Designing a nanobody against a DUF5348 domain-containing protein

The target is a DUF5348 domain-containing protein from Eubacteriales.

Target sequence: MITGVLKTGSGSDIYITGDNSPNNISIRSGQYLYLAVRDCWIPVIIRYSPQTGDWVFQNLENINVNGQKVMLKS

Starting nanobody, numbered sequentially along the chain: QVQLAESGGGLVQPGGSLRLSCSASGGTDGIFVVGWYRQAPGKQRELVASIYLIISDYTNYADSVKGRFTISRDNVEKRVYLEMNNLKPEDTAVYYCNALDPEHEYWGQGTQVTVSS

Computed backbone of the complex, before any changes:
Amino acid sequence: MITGVLKTGSGSDIYITGDNSPNNISIRSGQYLYLAVRDCWIPVIIRYSPQTGDWVFQNLENINVNGQKVMLKS
Amino acid sequence: QVQLAESGGGLVQPGGSLRLSCSASGGTDGIFVVGWYRQAPGKQRELVASIYLIISDYTNYADSVKGRFTISRDNVEKRVYLEMNNLKPEDTAVYYCNALDPEHEYWGQGTQVTVSS
């Protein structure tokens, strides 16, 4: 289990900066994550749109993914 | 695999109402979110509303439809509905049901909604 904050990088890069993790975790389009909403973790699929150049959570596309608290289960 | 079917589209006058239905068949147990997207001619497909299938249901709406559209589900019939009220010409589009499980994304074939004076 890895928790941290999503950060968009240059170009199409996106990664998780862990709370106490020494390394960033790269994220790929189509990856299954959990998003912190209020007091709950909800499942999301993160996706890169080449048409818009934006990262979005599928079915939750009005949220800016940069800065969101997420969890990656392993 | 999961198959989605939309119904309830049609022609309606401005200010009118429609209710879309999305039914799912096949191995649906892993589906955690259902959404409605729409695509007008010459435009990109856009999210209209979504509902997470958790115990207290978490919903999300595009700004353009807030207060007019309501997404809901029926756990017994395993259907998701989009109630569209106070319809406007700019709501004219093909509306698609979308569902996610951790491994796959599923789309319906679409239902036409036309709002014309």

All structures and binding outcomes here are computer predictions, with nothing measured at the bench.

Carrying Tyr52 to Ala in CDR2, the nanobody is predicted to be a far weaker binder than the starting design. Tyr52 rests against the target's Ile42 and Pro43 and hydrogen bonds to the Pro43 backbone. With alanine there, no reliable binding pose emerges, probably because a methyl group leaves too much of this hydrophobic patch uncovered. The starting design remains the current lead.

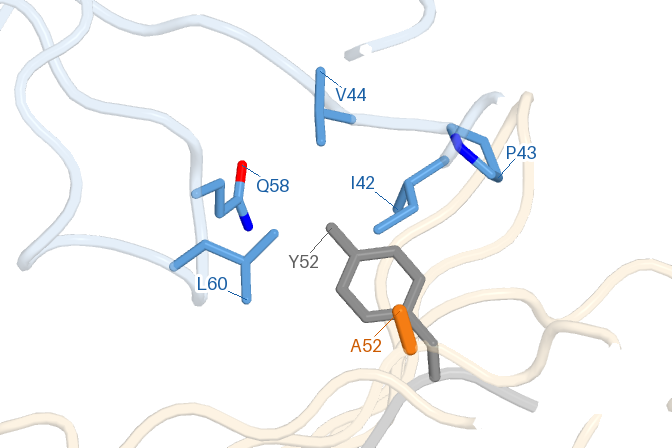
Tyr52 to Ala near Ile42, Pro43, Val44, Gln58 and Leu60, with the old side chain in gray, the new one in orange and target residues in blue. In every panel, a dashed line is a polar contact in that particular model; the text follows the consensus of the predictions, so the two can differ.

Looking at Pro102 to Trp in CDR3, the predicted binding verdict is favorable. Proline touches only the target's Tyr32, while tryptophan also reaches Tyr34, Pro43 and Lys73. A broad indole ring suits aromatic and proline neighbors, and the added coverage plausibly explains the gain. The backbone of the binder's Asp101 also picks up a hydrogen bond to target Tyr32, although binder Phe32 loses touch with target Ile45. This design becomes the current lead.

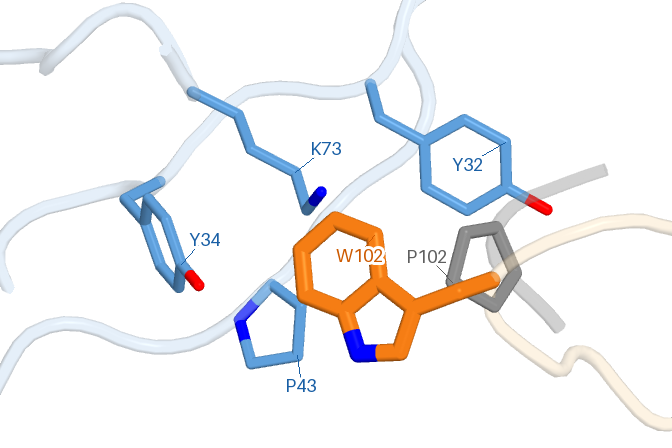
Pro102 to Trp, with target Tyr32, Tyr34, Pro43 and Lys73.

Against the target, the Asp101 to Glu design is predicted to perform worse than the current lead. The backbone hydrogen bond from this CDR3 position to target Tyr32 fades to a glancing contact, and the binder's Tyr37 trades its bond to target Gln58 for one to Asn59. Since the charge is unchanged, the longer side chain may be altering how the loop sits. Asp101 stays.

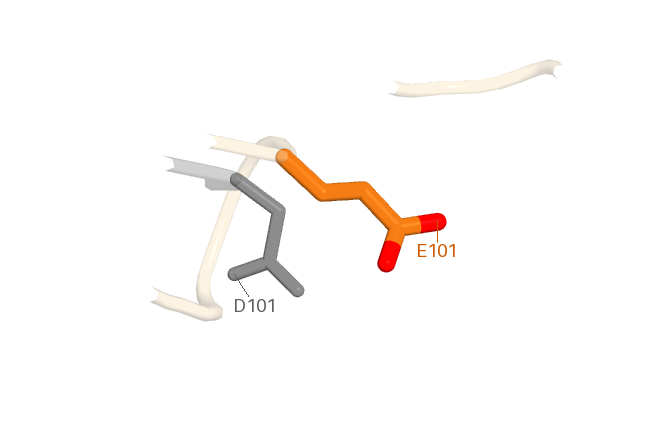
Asp101 to Glu, with no target residue near enough to draw.

When Tyr58 to Pro is introduced into the current lead, predicted binding is greatly weakened. This CDR2 tyrosine lies against the target's Val37 and Ile42, whereas the proline design has no dependable pose. Proline removes both the aromatic face and a backbone NH, so lost packing and a distorted backbone could each contribute. The swap is dropped.

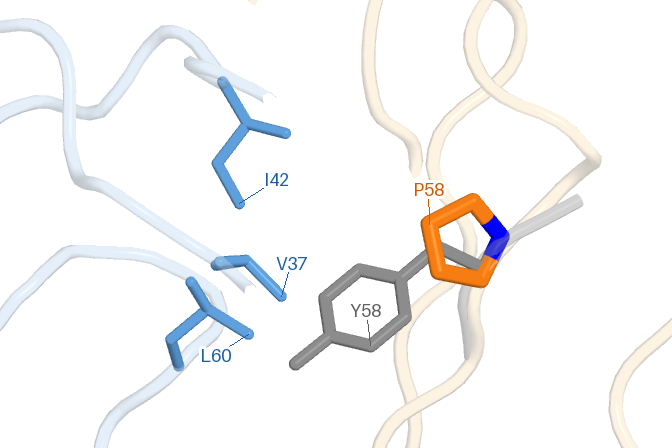
Tyr58 to Pro, with the variant laid onto the earlier design's pose beside target Val37, Ile42 and Leu60.

With Tyr58 to Phe, the design is predicted to be a better binder than the current lead. Phenylalanine keeps the contacts with target Val37 and Ile42 and adds Leu60. The tyrosine hydroxyl has no evident hydrogen bond to the target, so shedding it probably lets the ring settle more comfortably among these nonpolar side chains. Phe58 is carried forward.

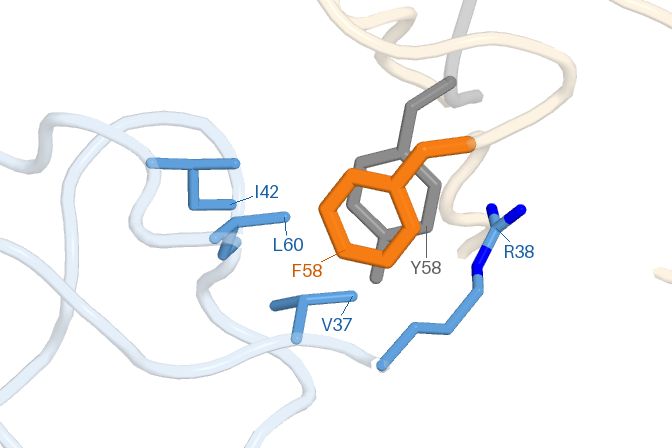
Tyr58 to Phe, with target Val37, Arg38, Ile42 and Leu60.

A design combining Ser50 to His in CDR2 with Trp102 to Ile in CDR3 is set against the current lead, and its predicted binding is far inferior. Ser50 touches the target's Asn59 and hydrogen bonds to its backbone, while Trp102 covers target Tyr32, Tyr34 and Pro43. After the swaps, the nanobody cannot be placed with confidence. Histidine may crowd Asn59 and isoleucine may cover too little surface, but the two effects cannot be separated. Neither swap is kept.

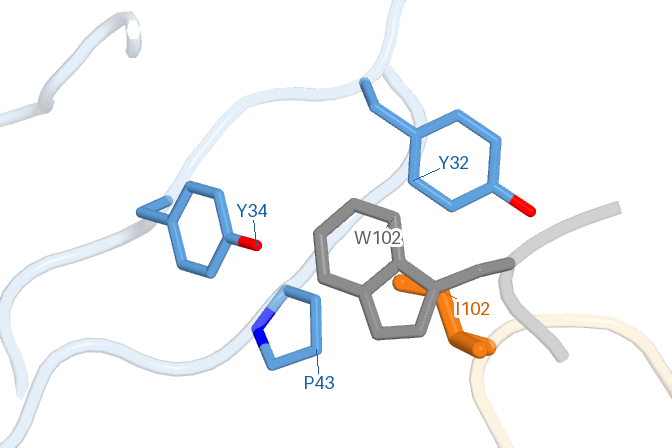
Trp102 to Ile, with target Tyr32, Tyr34 and Pro43.

Carrying Phe58 to Ile, the nanobody is expected to bind far more weakly than the current lead. Where phenylalanine sits against target Val37, Ile42 and Leu60, isoleucine only grazes Val37, Arg38 and Ile42. Being hydrophobic is apparently not enough here, and the results with tyrosine and proline also point to a need for an aromatic ring's reach and flat face. Phe58 stays.

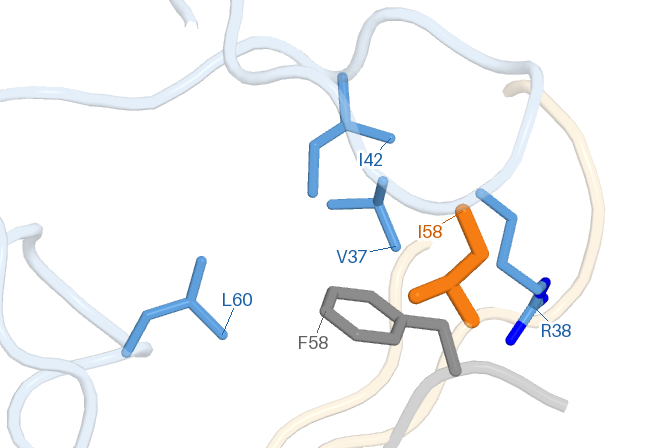
Phe58 to Ile, with target Val37, Arg38, Ile42 and Leu60.

For Leu100 to Met in CDR3, the predicted verdict is strongly unfavorable. Both side chains touch the target's Ile45 and Gln58, so the local contacts do not explain the drop. The losses appear elsewhere, as binder Tyr37, Leu47 and Tyr52 lose their packing with target Asn59, Leu60 and Pro43, respectively. Perhaps flexible methionine seats the nanobody less well than compact, branched leucine. The swap is discarded.

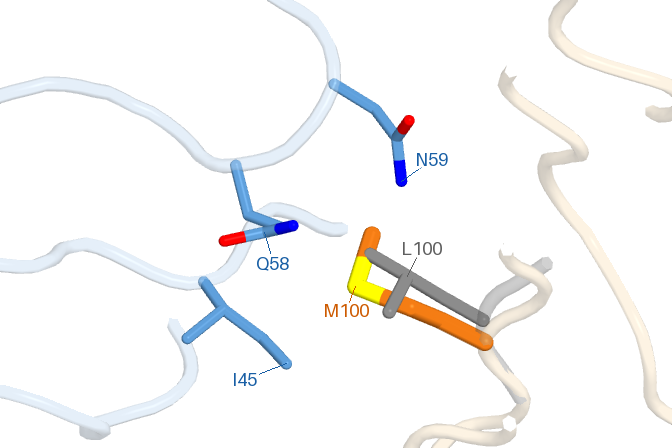
Leu100 to Met, with target Ile45, Gln58 and Asn59.

Against the target, the Tyr52 to Ile design is predicted to outperform the current lead. Tyrosine here touches target Ile42, Pro43 and Leu60 and bonds to the Pro43 backbone. Isoleucine gives up Pro43 entirely and nestles among Val37, Ile42 and Leu60, while the binder's Ile54 gains a contact with target Cys40 and its Tyr37 rearranges its hydrogen bonds. The tyrosine's bond is evidently dispensable, and isoleucine seems to supply the bulk that alanine lacks in a shape that suits this aliphatic cluster. This is the new lead.

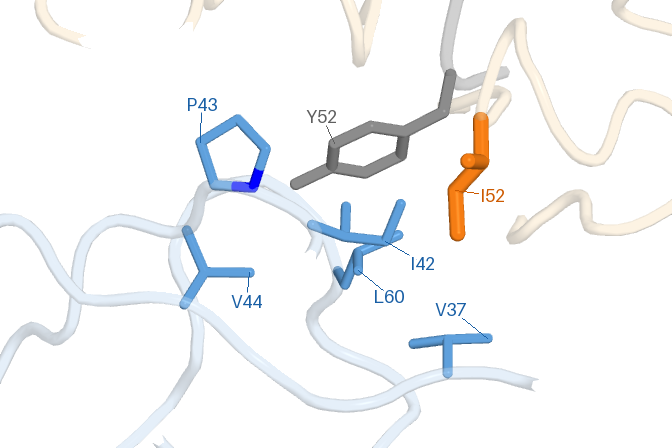
Tyr52 to Ile, with target Val37, Ile42, Pro43, Val44 and Leu60.

When Leu100 to Met is introduced into this Ile52 lead, predicted binding is sharply weakened. Leucine now touches target Tyr32, Pro43, Val44, Ile45 and Asn59, and methionine keeps all but Asn59. The binder's Tyr37 also shifts its hydrogen bonding from target Gln58 to Asn59. These modest changes hardly account for so large a drop, but the same result in two backgrounds suggests that leucine's shape matters. Leu100 stays.

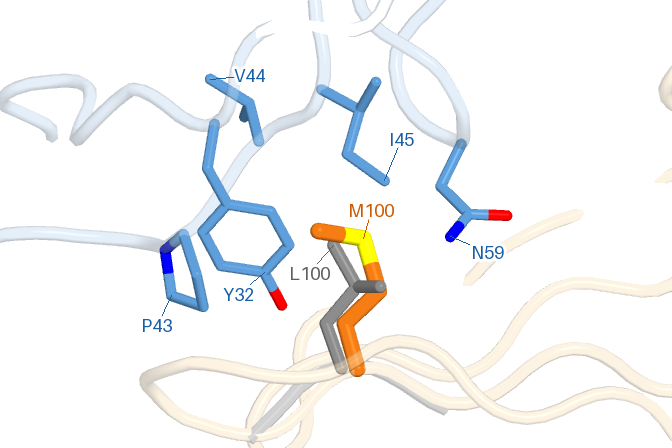
Leu100 to Met, with target Tyr32, Pro43, Val44, Ile45 and Asn59.

With Ile52 to Leu, the design is predicted to be a much worse binder than the current lead. Isoleucine's fit against target Val37, Ile42 and Leu60 gives way to a complex with no trustworthy pose. The two residues are isomers, but isoleucine branches closer to the backbone, which may suit the local conformation or the space available. Since unbranched-at-the-base tyrosine is tolerated, this is more likely a matter of exact fit than a simple branching rule. Ile52 is retained.

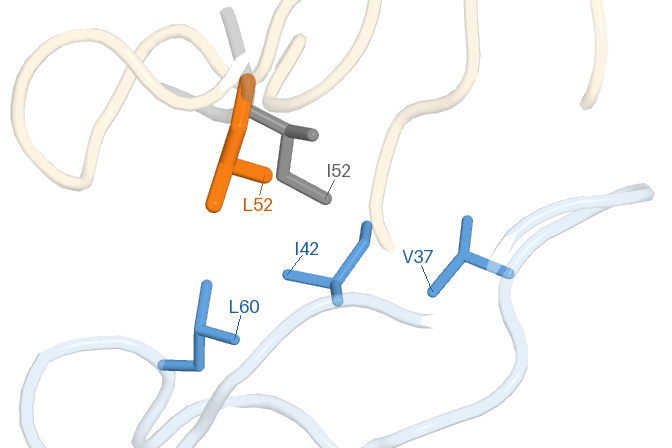
Ile52 to Leu, with target Val37, Ile42 and Leu60.

The Asp101 to His design is set against the current lead, and its computed binding is far inferior. The backbone hydrogen bond to target Tyr32 disappears, and histidine makes no lasting contact with the target. Next door, the binder's Leu100 loses touch with target Asn59. As glutamate also loses the backbone bond, the short aspartate may help hold CDR3 in the shape needed to make it. Asp101 stays.

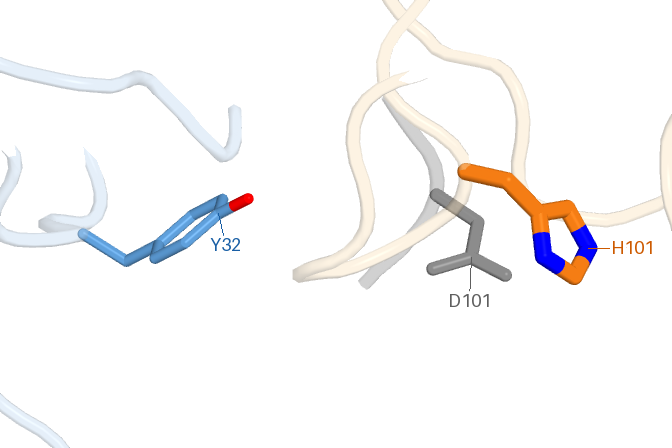
Asp101 to His, with target Tyr32.

Carrying both Ser50 to Gly and Ile55 to Met in CDR2, the nanobody is predicted to be a stronger binder than the current lead. Glycine gives up serine's hydrogen bond to the target's Asn59 backbone, but binder Tyr37 and Asn60 now bond to that backbone, and binder Val33 reaches target Leu60. Methionine touches the same target residues as isoleucine, namely Val37, Arg38 and Cys40. Glycine may make room around Asn59, or methionine may mold better to its neighbors, but neither can be credited alone. Both swaps go into the new lead.

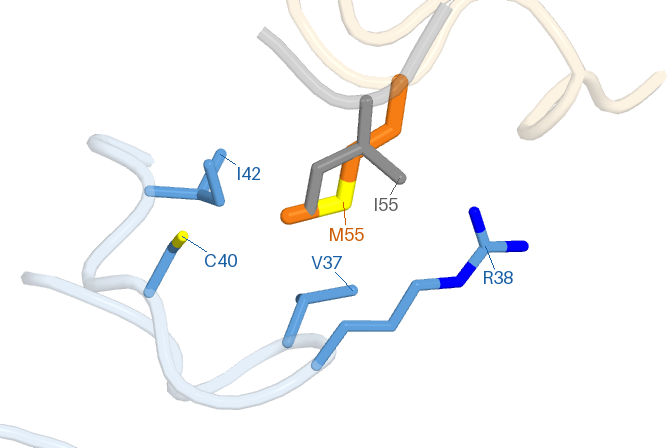
Ile55 to Met, with target Val37, Arg38, Cys40 and Ile42.

Looking at Leu100 to Asn, the predicted verdict is strongly unfavorable. Leucine in the current lead touches target Tyr32, Val44 and Ile45, and asparagine keeps only Ile45. The binder also loses hydrogen bonds from Asn98 to target Gln58, from the Trp102 backbone to target Tyr34, and from Asn60 to the target Asn59 backbone. A polar amide is probably a poor substitute on this largely nonpolar surface, even at a similar size. The swap is dropped.

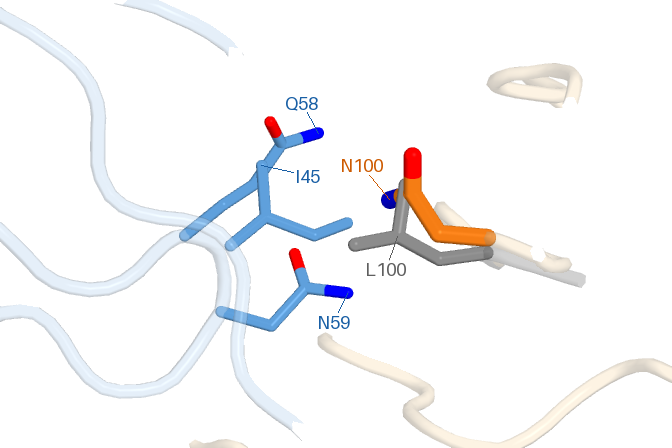
Leu100 to Asn, with the old binder laid onto the new pose beside target Ile45, Gln58 and Asn59.

Against the target, a design pairing Phe32 to Gly in CDR1 with Glu105 to Asp in CDR3 is predicted to perform worse than the current lead. Phe32 leans on the target's Pro43, which glycine scarcely reaches. Asp105 keeps glutamate's contact with target Ile45 and its hydrogen bond to Gln58, but loses the salt bridge to Arg47, presumably because it is shorter. The bridge from binder Glu103 to target Lys73 also goes. Either swap could be responsible, and neither is kept.

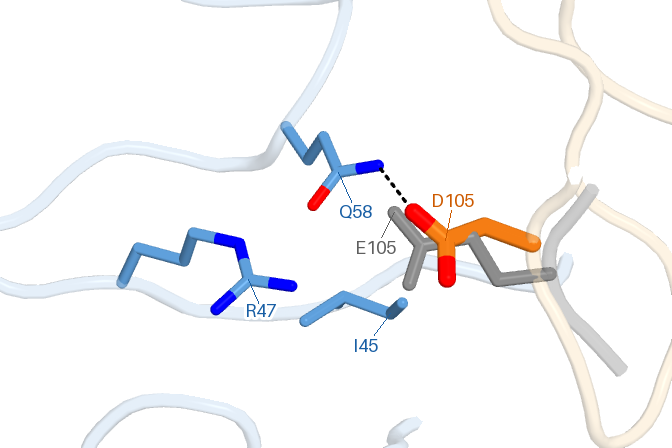
Glu105 to Asp, with target Ile45, Arg47 and Gln58.

When Leu100 to Gln is introduced into the current lead, predicted binding is greatly weakened. Glutamine still touches target Ile45 and forms hydrogen bonds to Asn59 and the Pro43 backbone, but it gives up Tyr32 and Val44. The binder's Trp102 loses its hold on target Trp41 and its backbone bond to Tyr34, and the Glu103 bridge to target Lys73 breaks. New hydrogen bonds apparently cannot repay the loss of leucine's fit, which neither methionine nor asparagine replaces either. Leu100 stays.

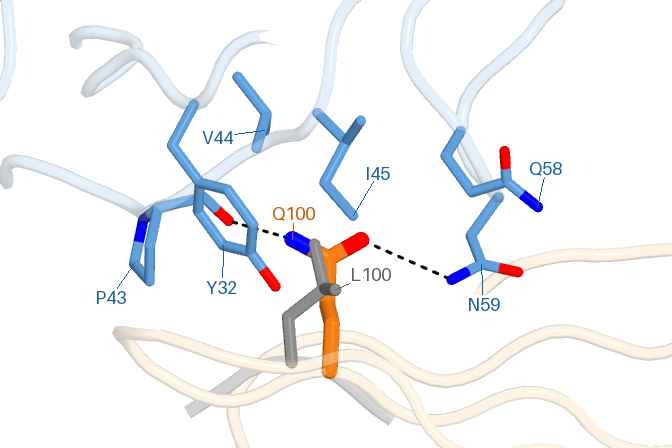
Leu100 to Gln, with target Tyr32, Pro43, Val44, Ile45, Gln58 and Asn59.

With Asn98 to Gln in CDR3, the design is predicted to be a worse binder than the current lead. Asparagine hydrogen bonds to both Gln58 and Asn59 of the target, while glutamine keeps only Asn59. Binder Tyr37 also loses its bond to the target Asn59 backbone, and binder Glu105 its bridge to target Arg47. The extra methylene probably pushes the amide out of register with this polar network. Asn98 is retained.

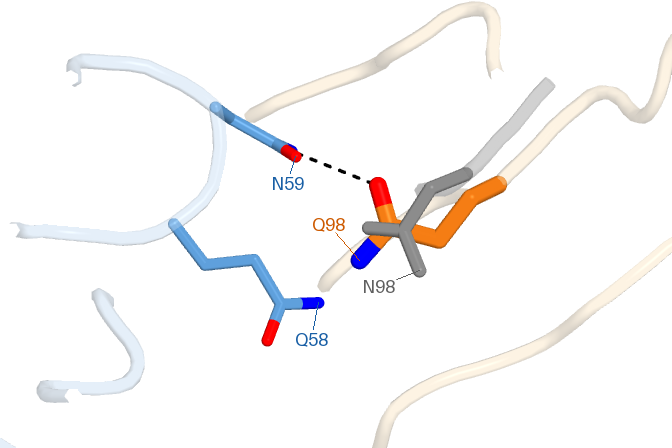
Asn98 to Gln, with target Gln58 and Asn59.

The best design overall carries Ser50 to Gly, Tyr52 to Ile, Ile55 to Met, Tyr58 to Phe and Pro102 to Trp. It is predicted to bind far better than the starting nanobody, with a confidently modelled interface.

Its sequence is: QVQLAESGGGLVQPGGSLRLSCSASGGTDGIFVVGWYRQAPGKQRELVAGIILIMSDFTNYADSVKGRFTISRDNVEKRVYLEMNNLKPEDTAVYYCNALDWEHEYWGQGTQVTVSS

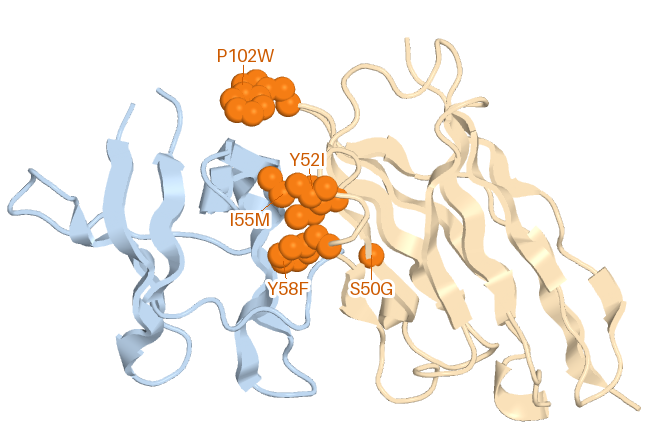
The whole final complex, with the target in pale blue, the binder in pale orange and the side chains that differ from the start as orange spheres.

The predictions favor a binder that covers two hydrophobic areas of this target with closely fitting side chains. Against the target's Val37, Ile42 and Leu60 cluster, CDR2 does best with isoleucine at 52 and phenylalanine at 58, while Gly50 and Met55 are supported only as a pair. In CDR3, they favor leucine at 100 against target Tyr32, Val44 and Ile45, and a large aromatic tryptophan at 102 against target Tyr34, Trp41, Pro43 and Met71.

For the polar contacts, they favor the short Asp101, whose backbone bonds to target Tyr32, and Asn98, which joins the binder's framework Tyr37 and Asn60 in hydrogen bonding along the target's Gln58 to Glu61 loop. Binder Asp57, Glu103 and Glu105 pair with target Arg38, Lys73 and Arg47, though none of these salt bridges is tested alone.

The predictions argue against alanine or leucine at 52, proline or isoleucine at 58, methionine or polar amides at 100, and larger side chains at 98 and 101. Histidine at 50 with isoleucine at 102, and glycine at 32 with aspartate at 105, are disfavored as combinations. Even conservative swaps are often predicted to be costly here, so side-chain shape and length deserve as much attention as chemical class.